User: The target is a bacterial monofunctional chorismate mutase: MTHFVAIFFSSLFMCSNVFAGSVSSVSLGSLSSALNERMQVMKAVAGYKALHHLPIEDLPREQVVLDHMLQNAQQAGLEPHSVEPFVHALMNASKTIQYRYRADWLSSPDSAVPVRDLTETRQQIQQLDTQLLTAISQRLMTGAFSQEDKEFLMSHLTAPHLSESDKNSLFASLSRIQRQH

The starting design is a 74-residue minibinder: MQELFELARELMLQLIELLQNATSAEERIEIFEVIAFLEDIRANYGDDPEIMEKFIEIAQQKVENLQRRQRRRQ

Structure prediction before any mutation:
């Protein structure tokens, strides 16, 4: 009787741990992948702006991005007010990455200016924004972001020119996001 | 000459840090003006080492003044 009960408890613990770890890892992986790709795309955005003599800071455009992301956040089941600091951190990190590429091009101007259609690039960013908001909503189904989640994101956000300060701001604001209700 | 270009890059990195710490629209505008000045120097005088060096010294002084102002604020 007692040996059977011990074996049963061992099996339950194994299944529980594996299942919980798999769900958390999948949504967090999708989030880091979308963030990384979004930050990598900022090289093309910076190159287009350099080619066309456009400023990196574009407050009217940033307002459009904010409005769209808050609408998409609500559609993903997130409380929009709780998402707003994260959108600001994301746009600030994006601008800083673009400025850091512009700095590189001061010393190496021919090495790195990619030519891309800004319309296609903005469509890609919109798709990535939907992916990252969905991943956030899915991750929050199993509780708040943890210190383990922070360590995962800090080690898996590897886009060039994304600093530790940028990552800290992103995670601080990410931790404030709540599901709608 | 490449040394001057690398100094321009380093000054740009310092301006980016100043921009991240800026607390007013006026301060942000001042920083943007120095960024534009630095990029104009590189674009227009990148083949003239003597002029490039003098303008980079001016840019460096502008950056130092902004850095000092931010330190005094806190």
């Amino acid at each position: 009787m007692t040996h059977f009960v011990a074996i049963f408890f061992s099996s339950l613990f194994m299944c529980s741990n594996v299942f919980a770890g798999s769900v958390s890892s999948v949504s967090l992986g999708s989030l880091s992948s979308a963030l990384n790709e979004r930050m990598q795309v900022m090289k093309a955005v910076a190159g287009y702006k350099a080619l066309h003599h456009l400023p990196i800071e574009d407050l009217p455009r940033e307002q459009v991005v904010l409005d769209h992301m808050l609408q998409n956040a609500q559609q993903a089941g997130l409380e929009p007010h709780s998402v707003e600091p994260f959108v600001h951190a994301l746009m600030n990190a994006s601008k800083t990455i673009q400025y850091r590429y512009r700095a590189d091009w001061l010393s190496s101007p021919d090495s790195a200016v990619p030519v891309r259609d800004l319309t296609e690039t903005r469509q890609q960013i919109q798709q990535l924004d939907t992916q990252l908001l969905t991943a956030i909503s899915q991750r929050l189904m199993t509780g708040a972001f943890s210190q383990e989640d922070k360590e995962f994101l800090m080690s898996h956000l590897t886009a060039p020119h994304l600093s530790e300060s940028d990552k800290n701001s992103l995670f601080a604001s990410l931790s404030r996001i709540q599901r709608q209700h | 000459m490449q040394e001057l270009f690398e100094l321009a890059r380093e000054l740009m990195l310092q301006l980016i840090e100043l921009l991240q710490n800026a607390t007013s629209a006026e301060e942000r505008i001042e920083i943007f003006e120095v960024i534009a000045f630095l990029e104009d120097i590189r674009a227009n005088y990148g083949d003239d080492p003597e002029i490039m060096e003098k303008f980079i010294e001016i840019a460096q002084q502008k950056v130092e003044n902004l850095q000092r102002r931010q330190r005094r604020r806190q």

Where do they meet?

Reply: The binder's first two helices lie against a helical stretch of the target, from Lys95 to Pro109, and a neighboring segment around Glu57. Residues discussed here belong to the binder if numbered below 50, and otherwise to the target. All structures and binding effects are computed, not measured.

User: Does M12K impair binding?

Reply: Yes, predicted binding is severely impaired. The binder's Met12 packs against the target's Ala103 and Leu106, a nonpolar patch that probably accommodates charge poorly. The variant has no reliable pose.

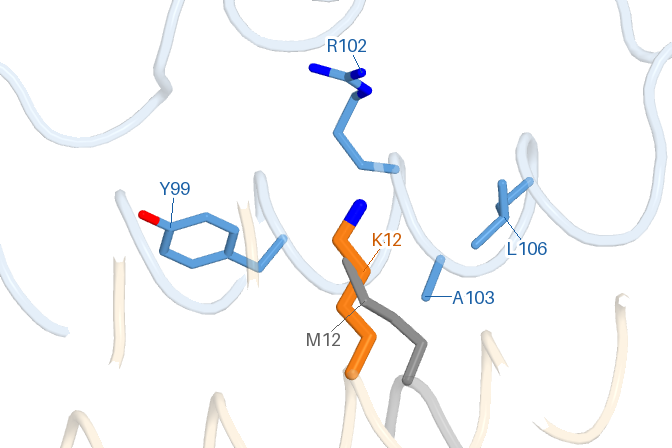
M12K near the target's Ala103 and Leu106, with the old side chain gray, the new one orange and target residues blue. Throughout, dashed lines are the polar contacts of just the one model drawn; a bond that most other predictions lack is treated as absent in the text.

User: Suppose E6K were introduced. What would happen?

Reply: Binding would probably weaken sharply. Glu6 hydrogen-bonds to the target's Ser107, and lysine cannot accept such a bond, though no dependable model emerges to confirm that explanation.

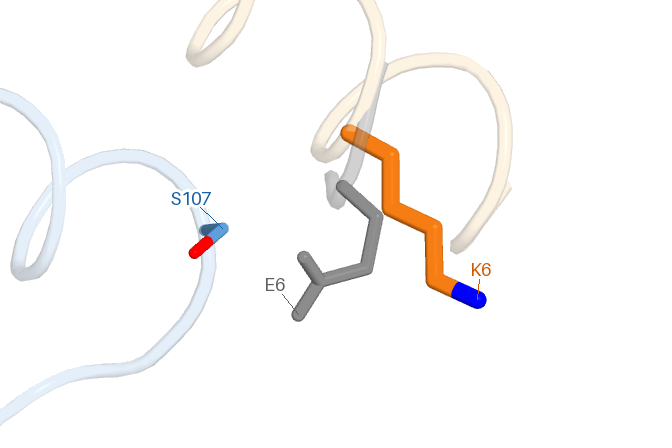
E6K beside the target's Ser107.

User: Is binding better or worse with E6L?

Reply: Much worse, most likely. Leucine cannot hydrogen-bond to Ser107 and only grazes it. The binder's Gln2 also loses its bond to the Ser107 backbone, suggesting that this end of the helix loosens.

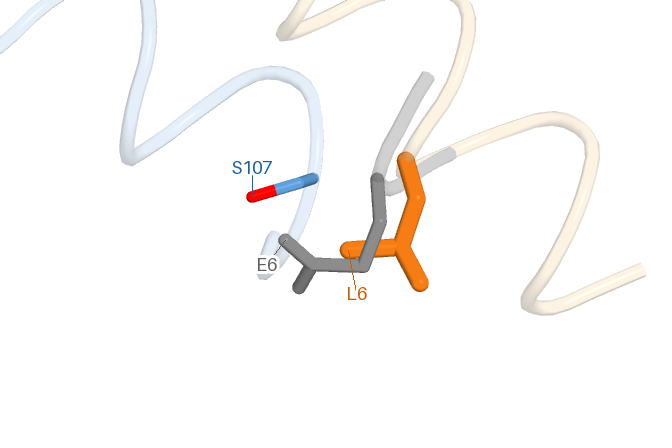
E6L with the target's Ser107.

User: Do L13A and L38F together impair binding?

Reply: Yes, heavily, in the prediction. Leu13 rests on the target's Ala103 and Leu38 on Leu106. Shrinking one and enlarging the other may spoil the fit, but the placement is uncertain and neither mutation is isolated.

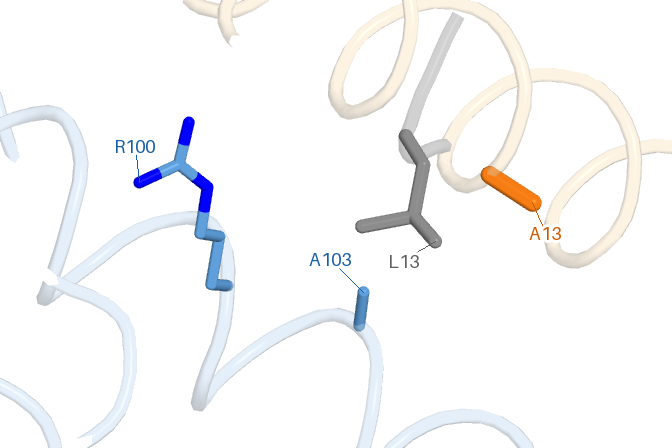
L13A near the target's Arg100 and Ala103.

User: Suppose we combine M12E, E39D and R42M?

Reply: Binding would probably fall steeply, with no clear pose. The variant brings charge to the nonpolar patch, shortens the acid paired with the target's Arg102, and removes the arginine that hydrogen-bonds to the Leu106 backbone. Any could contribute.

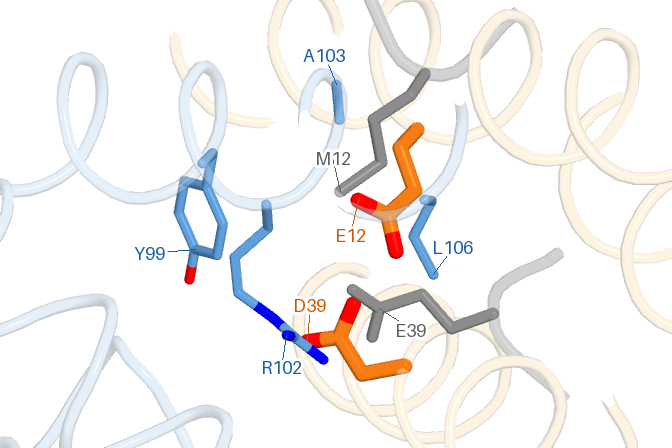
M12E and E39D near the target's Arg102, Ala103 and Leu106.

User: Better or worse with L13F, L19R and L38F?

Reply: Far worse, most likely. These leucines pack against the target's Ala103, Tyr99 and Leu106, respectively. Added bulk or charge may disrupt that surface, but the modelled arrangement is too uncertain to tell.

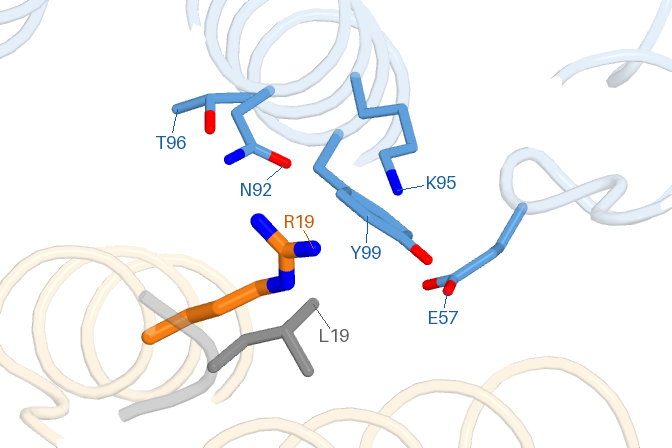
L19R near the target's Lys95, Thr96 and Tyr99.

User: Does R28I with E39D impair binding?

Reply: Yes, a large loss is predicted. Arg28 forms a salt bridge with the target's Glu57, as Glu39 does with Arg102. Isoleucine has no charge and aspartate has less reach, so both pairings may suffer. No trustworthy pose results.

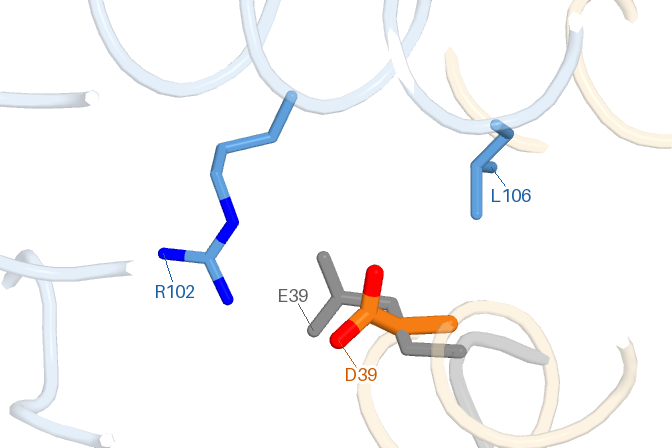
E39D near the target's Arg102 and Leu106, with the variant overlaid on the parent's pose.

User: What would Q2E plus M12Y do?

Reply: Binding would probably weaken greatly, and the binder's position becomes unclear. Glutamate lacks the amide with which Gln2 can donate a hydrogen bond to the target's Ser107 backbone, while tyrosine may crowd Ala103 and Leu106.

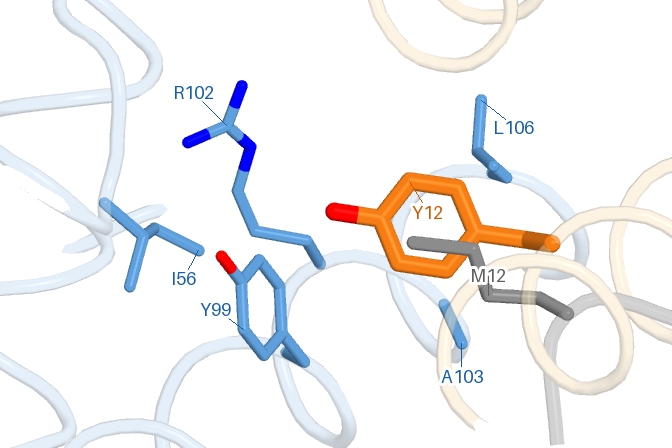
M12Y among the target's Tyr99, Ala103 and Leu106.

User: Which way does binding go with Q2N, R9E and I16V?

Reply: Sharply down, most likely, with no settled pose. Arg9's salt bridge to the target's Asp104 gives way to possible repulsion. The other mutations shorten side chains that reach Ser107 and, for Ile16, Tyr99 and Arg100. Their effects cannot be separated.

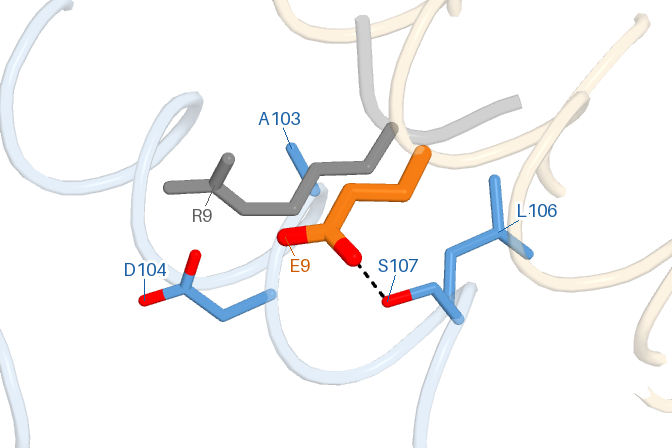
R9E near the target's Ala103, Asp104 and Ser107.

User: Do Q2F and E6Q impair binding?

Reply: Yes, predicted binding drops markedly. Both original residues hydrogen-bond to the target's Ser107. Phenylalanine cannot, and neutral glutamine may do so more weakly than glutamate, but there is no reliable structure to check.

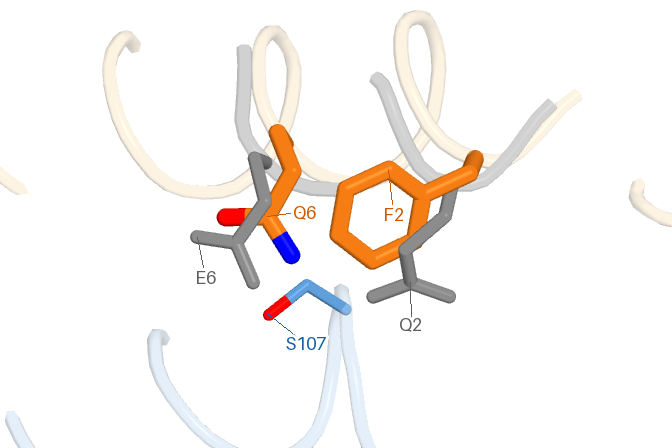
E6Q and Q2F around the target's Ser107.

User: Suppose M12I were introduced?

Reply: Binding would probably weaken. Isoleucine keeps the target's Ala103 contact but loses Leu106, and the binder's Leu13 and Leu38 lose their packing too. Ile16 newly touches Thr96, while Phe32 and Ile35 meet Tyr99. The branched side chain may shift how the helices sit.

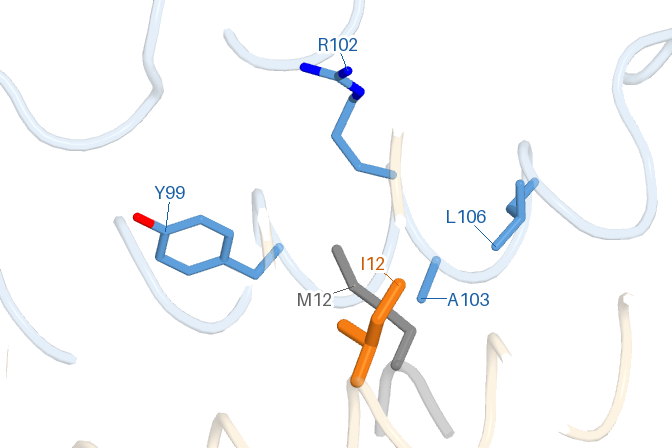
M12I near the target's Ala103 and Leu106.

User: Is the E6Q, R9I, Q20K variant better or worse?

Reply: Considerably worse, most likely. It removes the salt bridge to the target's Asp104 and alters the hydrogen-bonding partners of Ser107 and Thr96. The docking is uncertain, and no single mutation can be blamed.

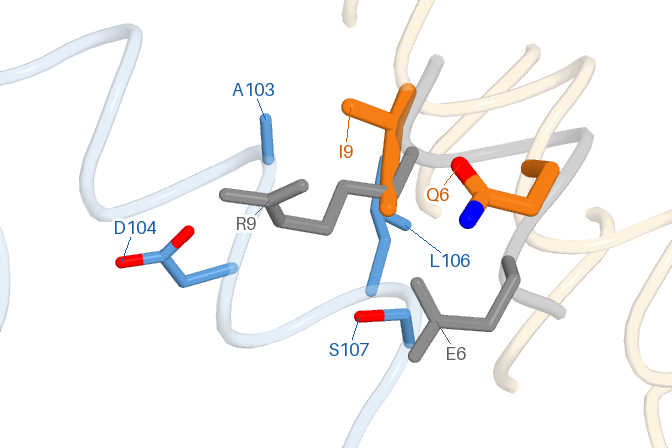
R9I and E6Q near the target's Asp104 and Ser107.

User: Does R28Y impair binding?

Reply: Yes, strongly, according to the prediction, which finds no convincing pose. Arg28 pairs with the target's Glu57 but also sits near the positive Lys95. Losing the salt bridge apparently outweighs any relief from that repulsion.

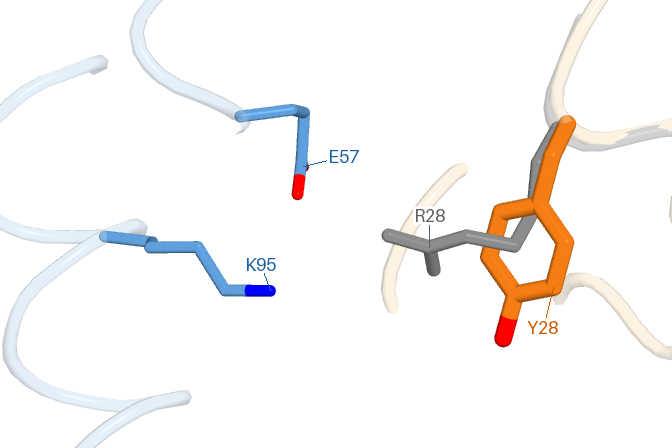
R28Y near the target's Glu57 and Lys95.

User: What would happen with R9K and E30A?

Reply: Binding would likely improve, so this variant becomes the parent sequence. Lys9 keeps the salt bridge to the target's Asp104 and the packing on Ala103 and Ser107, and now packs against Asp104 too. Position 30 has no consistent target contact either way. The closer fit may help, though the mutations are not tried separately.

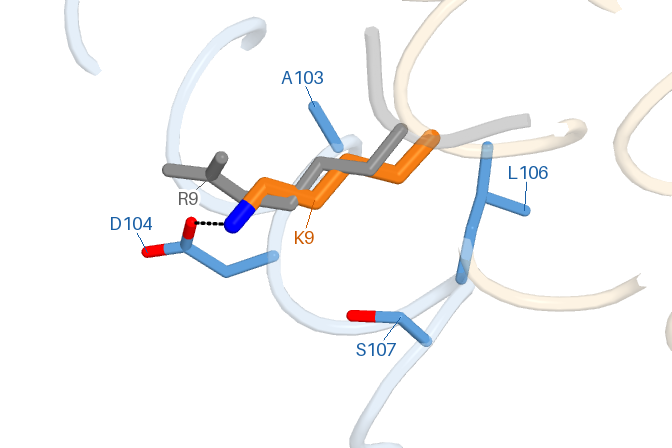
R9K with the target's Ala103, Asp104 and Ser107.

User: Does binding get better or worse with F32Q?

Reply: Much better, most likely. Phe32 only packs against the target's Glu57, whereas glutamine also hydrogen-bonds to it. An amide probably suits this polar loop better than an aromatic ring. F32Q joins the parent sequence.

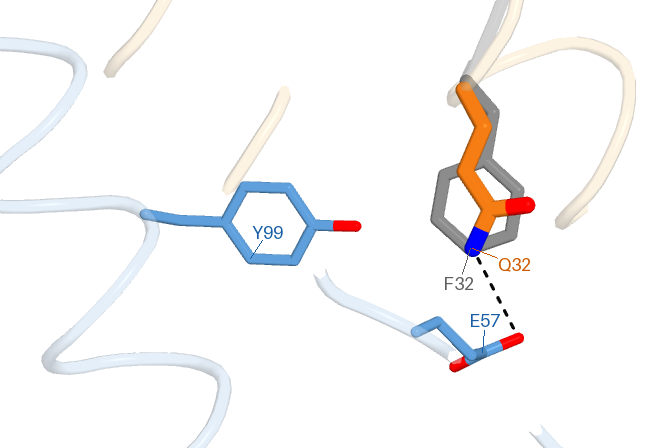
F32Q near the target's Glu57 and Tyr99.

User: Do F5M and R28G impair binding?

Reply: Yes, the predicted loss is large, and the pose is unreliable. Phe5's ring no longer covers the target's Ser107, while glycine abolishes the Glu57 salt bridge and may destabilize the helix. Either could matter.

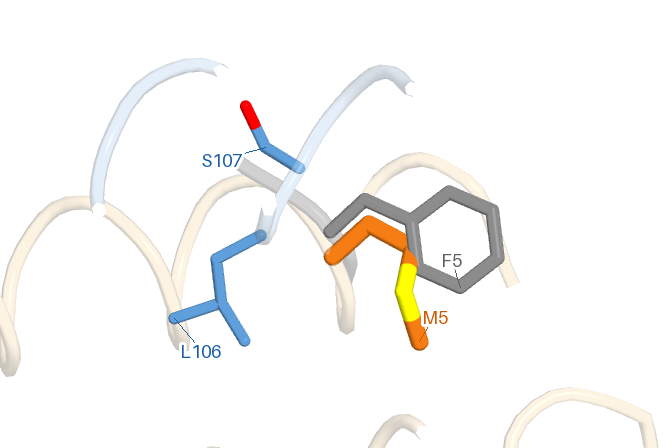
F5M near the target's Leu106 and Ser107.

User: Suppose M12A, Q20V and A36Q were introduced together?

Reply: Binding would likely improve, and all three enter the parent sequence. Ala12 keeps the target's Ala103 contact but gives up Leu106. Gln20 by now only brushes the target, as does valine, and position 36 makes no steady contact before or after.

Elsewhere, Glu6 regains its hydrogen bond to Ser107, Ala25 meets Leu59, and Arg28 packs against Glu57. Leu13 leaves Ala103, and Gln32 loses a hydrogen bond to Glu57. A smaller residue at 12 may let the helices resettle, but no mutation can take sole credit.

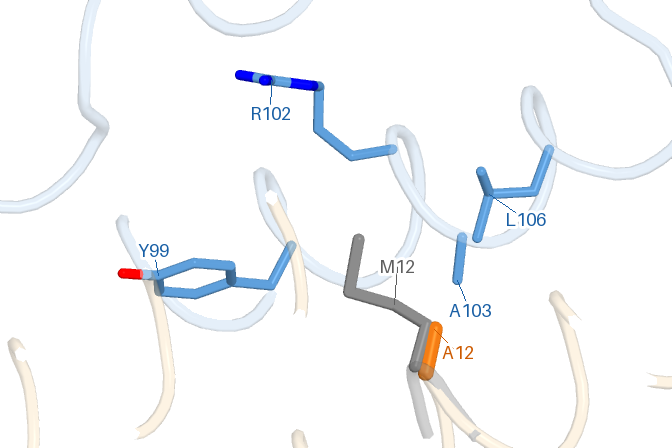
M12A near the target's Ala103 and Leu106.

User: Better or worse with K9E?

Reply: Far worse, most likely. Glu9 still packs on the target's Ala103 and Ser107, and even hydrogen-bonds to Ser107, but the Asp104 salt bridge becomes a meeting of like charges. The binder's Glu6 also loses its Ser107 bond, and Arg42 leaves Pro109. Repulsion is the probable cause, so Lys9 stays.

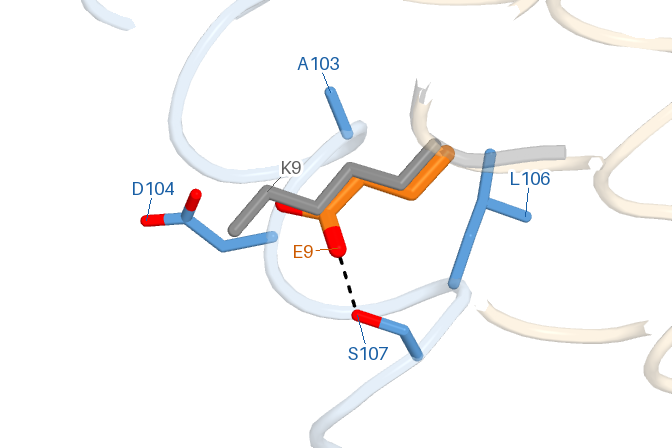
K9E with the target's Ala103, Asp104 and Ser107.

User: Which design comes out best overall?

Reply: The one carrying R9K, M12A, Q20V, E30A, F32Q and A36Q. Its predicted binding is far better than the starting design's, and its interface is modelled confidently.

Its sequence is: MQELFELAKELALQLIELLVNATSAEERIAIQEVIQFLEDIRANYGDDPEIMEKFIEIAQQKVENLQRRQRRRQ

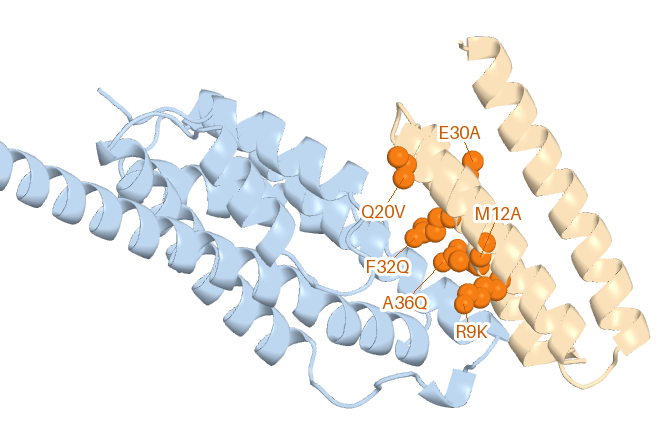
The final complex, with the target pale blue, the binder pale orange and side chains that differ from the start as orange spheres.

User: What does this target want from a binder?

Reply: The predictions favor nonpolar packing flanked by matched charges and hydrogen bonds. Binder position 9 needs a positive side chain facing the target's Asp104, and position 28 an arginine for Glu57. Glutamine suits position 32, where it ends up hydrogen-bonding to Tyr99 and the backbone of Ile56 and Glu57. Glu6 is favored for Ser107, alongside Gln2 and Phe5.

In the middle, Ala12 sits on the target's Ala103, Ile16, Leu19 and Ile35 cover Tyr99, and Leu38 meets Leu106. Glu39 pairs with Arg102, and Arg42 bonds to the Leu106 backbone. Support for these residues, as for Gln2 and Phe5, comes from modelled contacts and combined mutations, so it is less direct.

The predictions argue against an acid at 9, lysine or leucine at 6, losing the charge at 28, and charged, aromatic or beta-branched side chains at 12.